# Nanobody swaps against a DUF7684 domain-containing protein

The target is a DUF7684 domain-containing protein from Pseudomonadota.

Target sequence: MRYAHICLLNVFMKIEYLNIKPNAENLSVLSSEPFRAIVVVEEPVSPEWRHNLSRSLVKAGCLYMMAWGIEASSWDDSVDHANLEAFSYGDIPKEKCVMTTWHDNEPLEAVFTYSKRLAHHPVLDLEKTVIVHIASTSKESDYLSMYIDI

Starting nanobody, numbered sequentially along the chain: QVQLVESGGSLVQPGGSLRLSCAASGRISSSNAMGWFRQAPGKEREFVAAIRGSGRLTNYADSAKGRFTLSRDNTKNTVYLQMNSLKPDDTAVYYCAASDGHSVLQWDEFYDYWGQGTQVTVSS

Predicted starting complex, target first:
Amino acid sequence: MRYAHICLLNVFMKIEYLNIKPNAENLSVLSSEPFRAIVVVEEPVSPEWRHNLSRSLVKAGCLYMMAWGIEASSWDDSVDHANLEAFSYGDIPKEKCVMTTWHDNEPLEAVFTYSKRLAHHPVLDLEKTVIVHIASTSKESDYLSMYIDI
Amino acid sequence: QVQLVESGGSLVQPGGSLRLSCAASGRISSSNAMGWFRQAPGKEREFVAAIRGSGRLTNYADSAKGRFTLSRDNTKNTVYLQMNSLKPDDTAVYYCAASDGHSVLQWDEFYDYWGQGTQVTVSS
Repeated sequence: MRYAHICLLNVFMKIEYLNIKPNAENLSVLSSEPFRAIVVVEEPVSPEWRHNLSRSLVKAGCLYMMAWGIEASSWDDSVDHANLEAFSYGDIPKEKCVMTTWHDNEPLEAVFTYSKRLAHHPVLDLEKTVIVHIASTSKESDYLSMYIDI
Repeated sequence: QVQLVESGGSLVQPGGSLRLSCAASGRISSSNAMGWFRQAPGKEREFVAAIRGSGRLTNYADSAKGRFTLSRDNTKNTVYLQMNSLKPDDTAVYYCAASDGHSVLQWDEFYDYWGQGTQVTVSS
């Protein structure tokens, strides 16, 4: 299937939701295309688990990560570290460079707005966004509705 | 609307030390990264080092590792590049760069703001 018109206009962005339980075993994030991740952290996790998930996100093709919630700046650092580590702290090819932000003192809705309007990658058009929700309880309908309505 | 002003470039002897400063003015995101690139005559501009606004993550080019230390003072929105064991090959214009929403990457396309540059000359 060809998507040349969609790539040029990029007006129909995909939104997906993934709930991951805090400290869950066997982290495996898969995506068939590069994506934005909005990492919504509602519960504390161990630093080692955070770093393992950050590695999984980078390996899966995350190229823009926006962190909100508990220890958001540490999640930002963990994804930056994972990106550098994946290339042995050498040069990272431009199309594999991960952009990261963290957002405190803002409502989650503002982060969703940022994702829709400002989270551009300098080298690639990102068509897919995944809400990565780290919580014991799913909020899939609420978060997807909030993202779509913005 | 971020302005970056470099200072501290000078002439030094091989083996000497020099400290560069870059002050940012205007609004810059807490998610920022600030760093240094350099350009020697006849060469392409190359990455030296960058540090995140948190101060917890720094990336150095291979040519800088072990000799240069990048630090920042967020109360002044200023980064400092301490350069030790300077060599003639370090002679270049050093440019401060900043990004609103990115990590410590080596590609200049990922930096939104640039200073005017400060000359470092290491005499042979």

All structures and outcomes here are computed predictions, and none has been measured.

## Trp107Val/Phe110Ile

The Trp107Val/Phe110Ile variant is expected to bind far less tightly than the starting nanobody, which remains the parent sequence. Binder Trp107 hydrogen-bonds to the backbone of target Ile92 and rests on Lys94, while binder Phe110 lies against target Cys97, Met99 and His121 through Val123. The candidate cannot be placed reliably, perhaps because smaller aliphatic side chains cannot cover what the rings do.

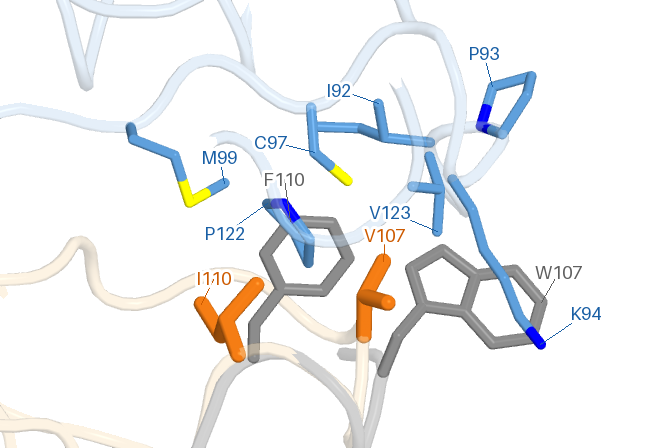
Trp107Val/Phe110Ile, with old side chains gray, new ones orange, and target residues including Ile92, Lys94 and Met99 blue. Dashes in these pictures mark polar contacts in a single prediction; the text goes by what most predictions agree on, which may be fewer bonds.

## Arg52Lys/Leu57Ile

With Arg52Lys/Leu57Ile, the predicted association seems to hold. Binder Lys52 keeps arginine's salt bridges to target Asp76 and Asp80 and adds Asp77, but drops the hydrogen bond to Thr100. Binder residue 57 shifts from target Asp80 and Leu84 to Asp77 and His81. These conservative swaps appear to trade comparable contacts, and neither is kept.

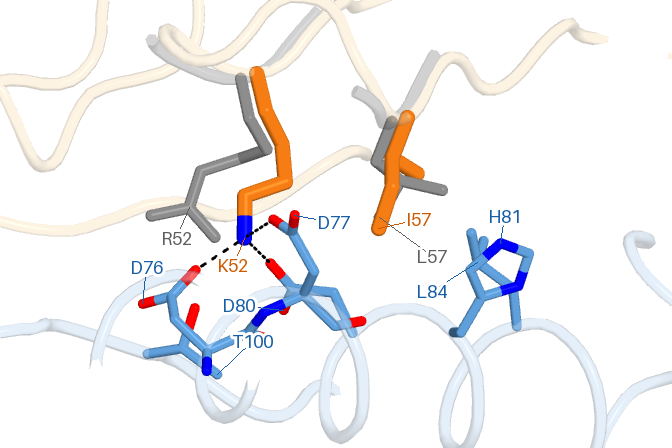
Arg52Lys/Leu57Ile beside target Asp76, Asp77, Asp80 and His81.

## Ser31Ile/Glu109Asn

Consider Ser31Ile/Glu109Asn. It is predicted to hurt binding badly and is dropped. Binder Ser31 hydrogen-bonds to the backbone of target Trp102, and binder Glu109 forms a salt bridge with target Lys94. The swaps remove both the hydroxyl and the charge. Either could matter, but no dependable pose emerges to show the new contacts.

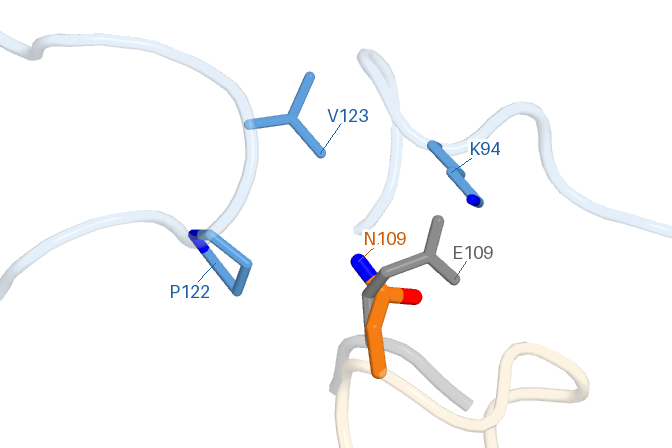
Glu109Asn with target Lys94, Pro122 and Val123.

## Asn59Val/His102Ala/Val104Arg/Trp107Glu

As far as predicted binding goes, Asn59Val/His102Ala/Val104Arg/Trp107Glu is detrimental, so the parent sequence stays. Binder Arg104 gains a salt bridge to target Asp80, and binder Ala102 trades packing on target Met99 for a backbone hydrogen bond with Thr100. Binder Val59 loses target Leu84, while binder Glu107 pairs with target Lys94 but gives up the Ile92 hydrogen bond. The new charge pairs apparently fail to repay those losses.

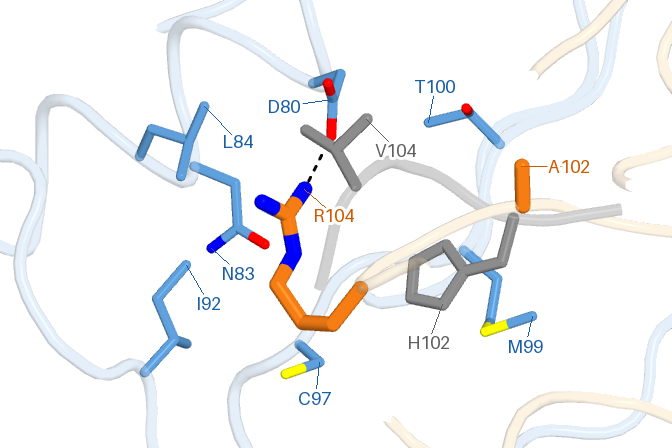
His102Ala/Val104Arg near target Asp80, Leu84, Met99 and Thr100.

## Asn59Trp/Gln106Met

Regarding Asn59Trp/Gln106Met, the candidate is modelled to bind more loosely and is set aside. Binder Trp59 touches target Leu84, as asparagine does. Binder Met106 still lies against target Asp91 and Ile92 but lacks glutamine's hydrogen bond to the Ile92 backbone. Binder Ser31 also loses its bond to target Trp102, so missing polar contacts may explain the decline.

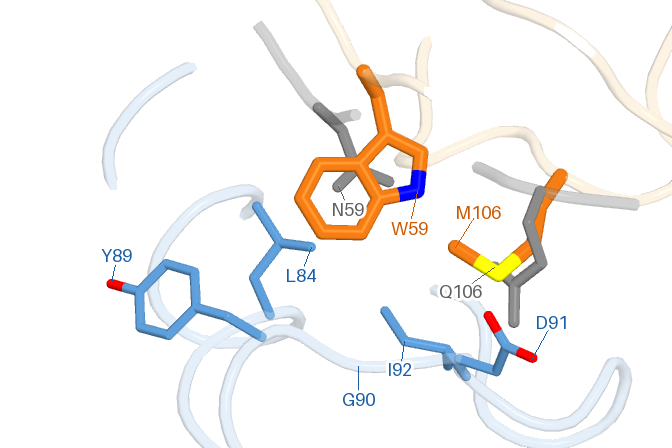
Asn59Trp/Gln106Met with target Leu84, Asp91 and Ile92.

## Ser30Lys/Arg52Met/His102Leu/Leu105Met

The prediction for Ser30Lys/Arg52Met/His102Leu/Leu105Met: strongly unfavorable. Binder Met52 touches target Asp80 but cannot form arginine's salt bridges, and binder residue 30 loses target Trp102. Binder Leu102 finds target Thr100 and Trp102, and binder Met105 adds target Ile92. Leaving the target's acidic helix short of a positive partner is one plausible cost. None of the swaps is kept.

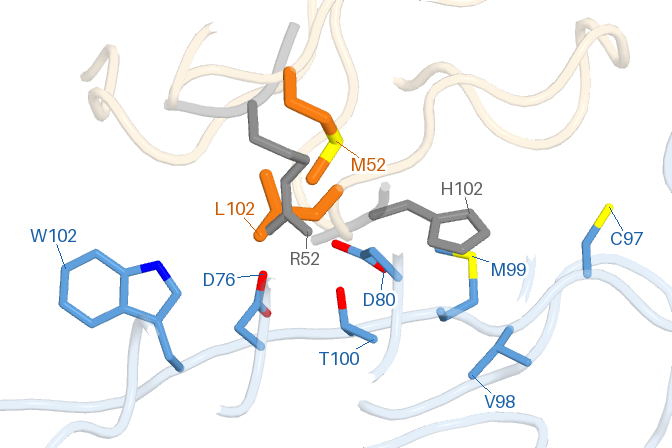
Arg52Met/His102Leu among target Asp76, Asp80, Thr100 and Trp102.

## Ser30Tyr/Ser31Ile/Gln106Tyr/Phe110Tyr

The Ser30Tyr/Ser31Ile/Gln106Tyr/Phe110Tyr variant is expected to bind much less tightly than the parent sequence and is discarded. The binder's original serines meet target Trp102, its Gln106 meets target Ile92, and its Phe110 sits by target Met99 and Pro122. Every swap adds bulk, so crowding is possible, although the pose is too uncertain to tell.

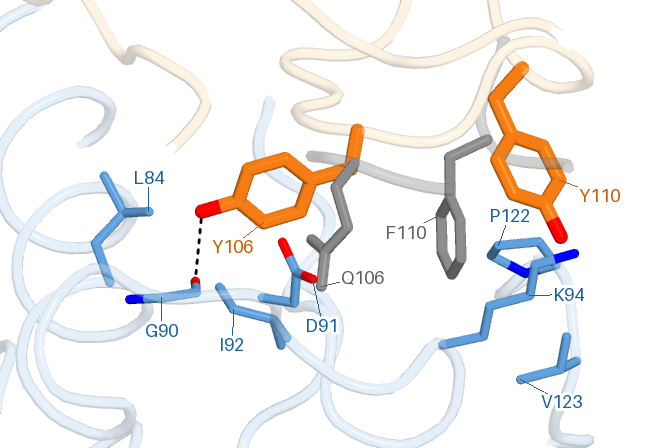
Gln106Tyr/Phe110Tyr with target Asp91, Ile92, Lys94 and Pro122.

## Gly101Leu/Ser103Arg

With Gly101Leu/Ser103Arg, the computed association deteriorates sharply, and the parent sequence stands. Binder Gly101 grazes the target strand from Met99 to Thr101, and binder Ser103 hydrogen-bonds to target Asp80. The candidate has no trustworthy placement. Large side chains may not fit where this part of CDR3 approaches the target.

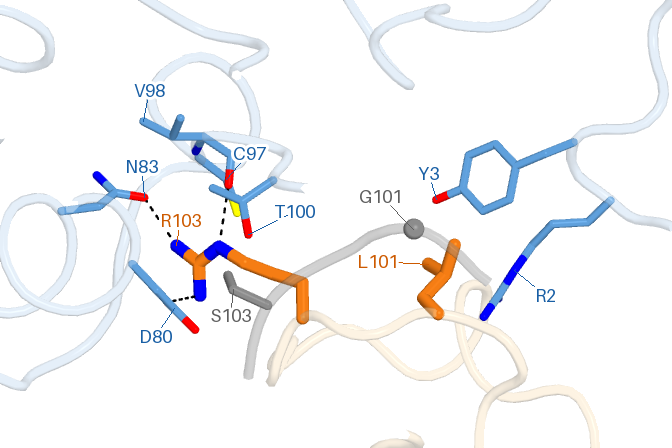
Gly101Leu/Ser103Arg near target Asp80, Asn83, Val98 and Thr100.

## Ser30Gly/His102Ile

Take Ser30Gly/His102Ile. It leaves predicted binding about the same and is not adopted. Binder Ile102 contacts target Met99 as histidine does, while binder Gly30 retains only a trace of serine's contact with target Trp102. Neither original side chain seems essential in this parent sequence.

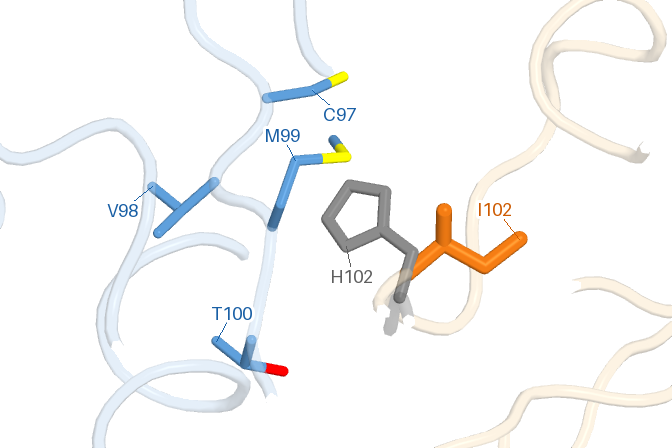
His102Ile beside target Cys97, Val98, Met99 and Thr100.

## Ser31Lys/Phe110Asn

For modelled binding, Ser31Lys/Phe110Asn is highly detrimental, and it is dropped. The binder's small serine beside target Thr101 and Trp102 becomes long and charged, and its ring against target Cys97, Met99 and Pro122 becomes a short amide. No reliable complex results. Lost hydrophobic packing and a poor fit for lysine are both possible causes.

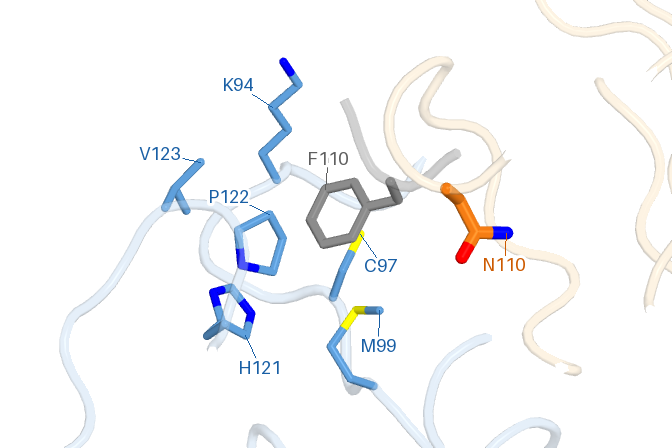
Phe110Asn with target Cys97, Met99, His121 and Pro122.

## Arg52Lys/Ser103Asn

As for Arg52Lys/Ser103Asn, the candidate is predicted to bind more tightly and becomes the parent sequence. Binder Lys52 bridges to target Asp77 as well as Asp76 and Asp80, giving up arginine's bond to Thr100. Binder Asn103 replaces serine's hydrogen bond to target Asp80 with light contact there and along Val98 to Thr100. Lysine makes the same salt bridges alongside Leu57Ile without a net gain, so the contacts do not fully explain the improvement.

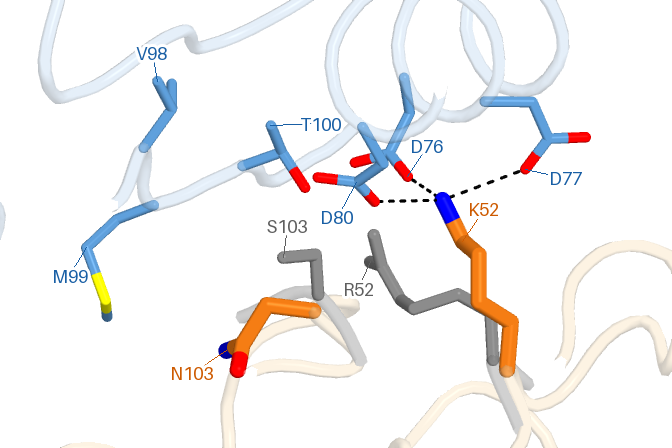
Arg52Lys/Ser103Asn among target Asp76, Asp77, Asp80 and Thr100.

## Asn103Arg/Trp107Tyr

The computed verdict on Asn103Arg/Trp107Tyr: very unfavorable, so the parent sequence stays. Where asparagine only brushes the surface, binder Arg103 forms a salt bridge with target Asp80 and hydrogen bonds to Asn83 and the Val98 backbone. Binder Tyr107 preserves tryptophan's contacts. However, binder Leu57 loses target Asp80 and Leu84, suggesting that arginine may gain its contacts at a neighbor's expense.

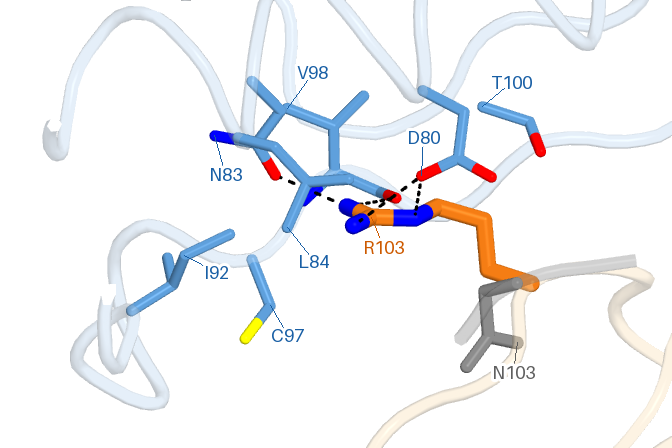
Asn103Arg with target Asp80, Asn83, Val98 and Thr100.

## Ser54His/Gln106Tyr

The Ser54His/Gln106Tyr variant is expected to bind far more weakly than the parent sequence and is not kept. Binder His54 loses serine's faint contact with target Asp77. Binder Tyr106 still touches target Asp91 and hydrogen-bonds to the Ile92 backbone, but no longer packs against Ile92. Binder Lys52 also loses its salt bridge to target Asp77. These modest changes do not readily explain so large a drop.

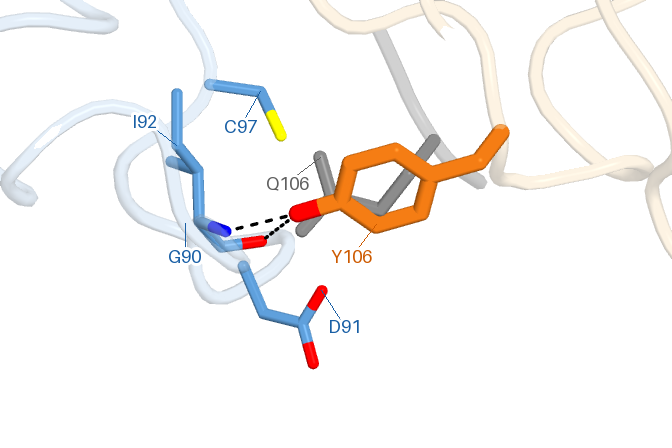
Gln106Tyr beside target Gly90, Asp91 and Ile92.

## Arg56Asn/Leu57Pro/Asn103Lys/Phe110Pro

With Arg56Asn/Leu57Pro/Asn103Lys/Phe110Pro, the predicted association worsens greatly, and the candidate is discarded. The swaps remove binder Arg56's charge beside target Asp77, binder Leu57's side chain against target Asp80, His81 and Leu84, and the binder's Phe110 ring. Prolines may also distort the loops, and binder Lys103 may be too long. Without a credible pose, the cause stays open.

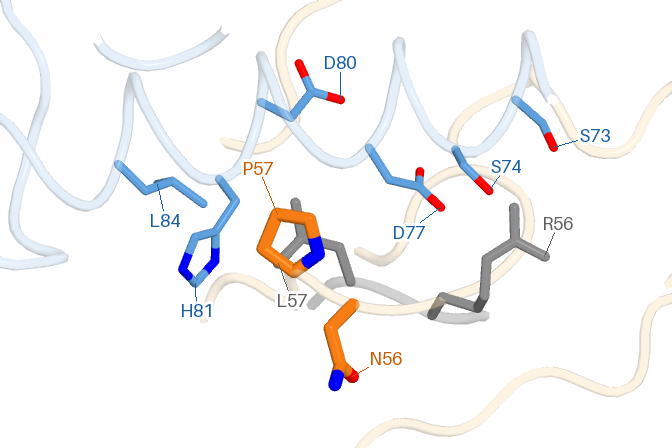
Arg56Asn/Leu57Pro near target Asp77, Asp80, His81 and Leu84.

## Ser54Asn/Gly101Ala/Leu105Phe/Trp107Tyr

Let's look at Ser54Asn/Gly101Ala/Leu105Phe/Trp107Tyr. It helps predicted binding, and all four swaps enter the parent sequence. Positions with little or no contact now reach the surface: binder Asn54 hydrogen-bonds to target Asp77 and touches Trp102, binder Phe105 lies on target Cys97 and Val98, and binder Ala101 skims the strand around target Thr100. Binder Tyr107 keeps the bond to target Ile92, although binder Gln106 loses its own. The gain plausibly reflects broader coverage, with no single swap isolated.

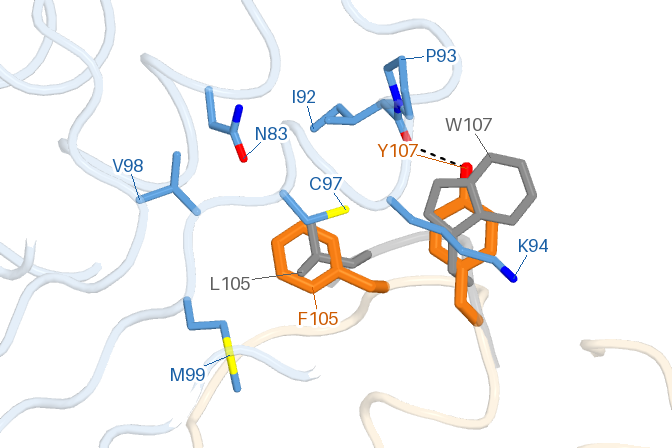
Leu105Phe/Trp107Tyr with target Ile92, Lys94, Cys97 and Val98.

## Tyr107Lys/Phe110Tyr

In terms of expected binding, Tyr107Lys/Phe110Tyr is severely detrimental and is not carried forward. Binder Lys107 loses tyrosine's hold on target Ile92, Lys94 and Cys97, possibly repelled by that lysine. Binder Tyr110 retains target Cys97, Met99 and Pro122 but loses Lys94 and His121. Together, the swaps seem to loosen the grip on these target loops.

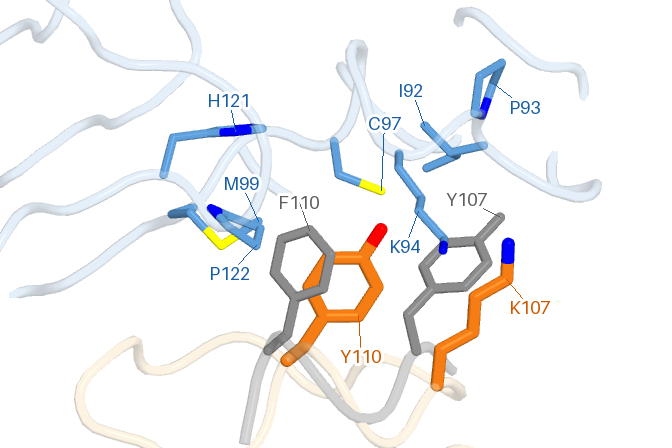
Tyr107Lys/Phe110Tyr among target Ile92, Lys94, Met99 and His121.

## Asn54Arg/His102Ser

Regarding Asn54Arg/His102Ser, the candidate is computed to bind much like the parent sequence, which stays. Binder Arg54 loses target Asp77 and Trp102. Binder Ser102 gives up histidine's contacts along target Thr100 to Trp102 and only grazes Met99. Binder Ala101 takes over the backbone hydrogen bond with target Thr100, which may partly compensate.

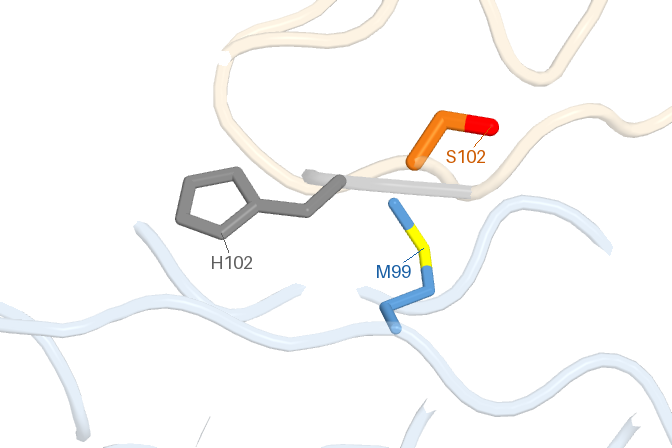
His102Ser beside target Met99, with the old binder overlaid on the new pose.

## Lys52Asn/Leu57Arg

The prediction for Lys52Asn/Leu57Arg: favorable, and both swaps are kept. Binder Asn52 gives up lysine's salt bridges and makes no stable contact. Binder Arg57 now pairs with target Asp77 and Asp80 while preserving leucine's packing on Leu84. Elsewhere, binder Asp100 gains target Tyr114 and Leu118. Position 57 may suit the charge because arginine there can serve both the acidic and hydrophobic parts of the helix.

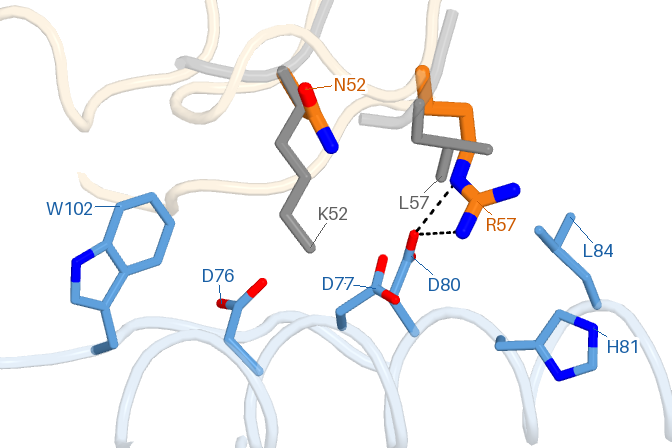
Lys52Asn/Leu57Arg with target Asp76, Asp77, Asp80 and Leu84.

## The resulting design

The best design overall carries Arg52Asn/Ser54Asn/Leu57Arg/Gly101Ala/Ser103Asn/Leu105Phe/Trp107Tyr. It is predicted to bind far better than the starting nanobody, with a confidently modelled interface.

Final sequence: QVQLVESGGSLVQPGGSLRLSCAASGRISSSNAMGWFRQAPGKEREFVAAINGNGRRTNYADSAKGRFTLSRDNTKNTVYLQMNSLKPDDTAVYYCAASDAHNVFQYDEFYDYWGQGTQVTVSS

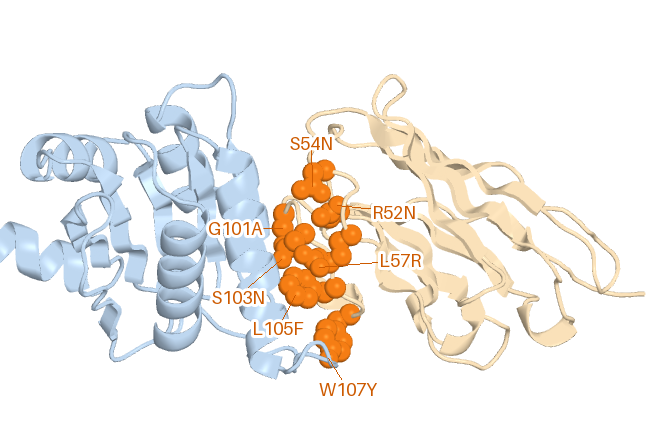
The whole final complex, with the target pale blue, the binder pale orange and side chains that differ from the start as orange spheres.

## What the predictions favor

The predictions favor positive charge in CDR2 facing target Asp77 and Asp80. Binder Arg56 and Arg57 supply it in the final design, and the charge at binder position 52 appears dispensable once Arg57 is present.

Along target Val98 to Trp102, they favor compact side chains and hydrogen bonds. In the final complex, binder Ala101 rests on target Met99, binder His102 pairs its backbone with target Thr100, and binder Asn103 bonds to target Asp80, Val98 and Thr100. Binder position 102 seems fairly tolerant. Over the target surface formed by Ile92, Lys94, Cys97, Met99 and Pro122, they favor the binder's aromatic Phe105, Tyr107 and Phe110, with a hydrogen-bond donor at 107 and binder Glu109 paired with target Lys94.

On the binder, the predictions argue against arginine or lysine at 103, nonaromatic residues at 107, and the tried replacements of Ser31, Gln106 and Phe110. Each comes bundled with other swaps, so these warnings rest on recurring patterns. They also suggest that a new salt bridge is a poor trade when it costs existing packing and hydrogen bonds.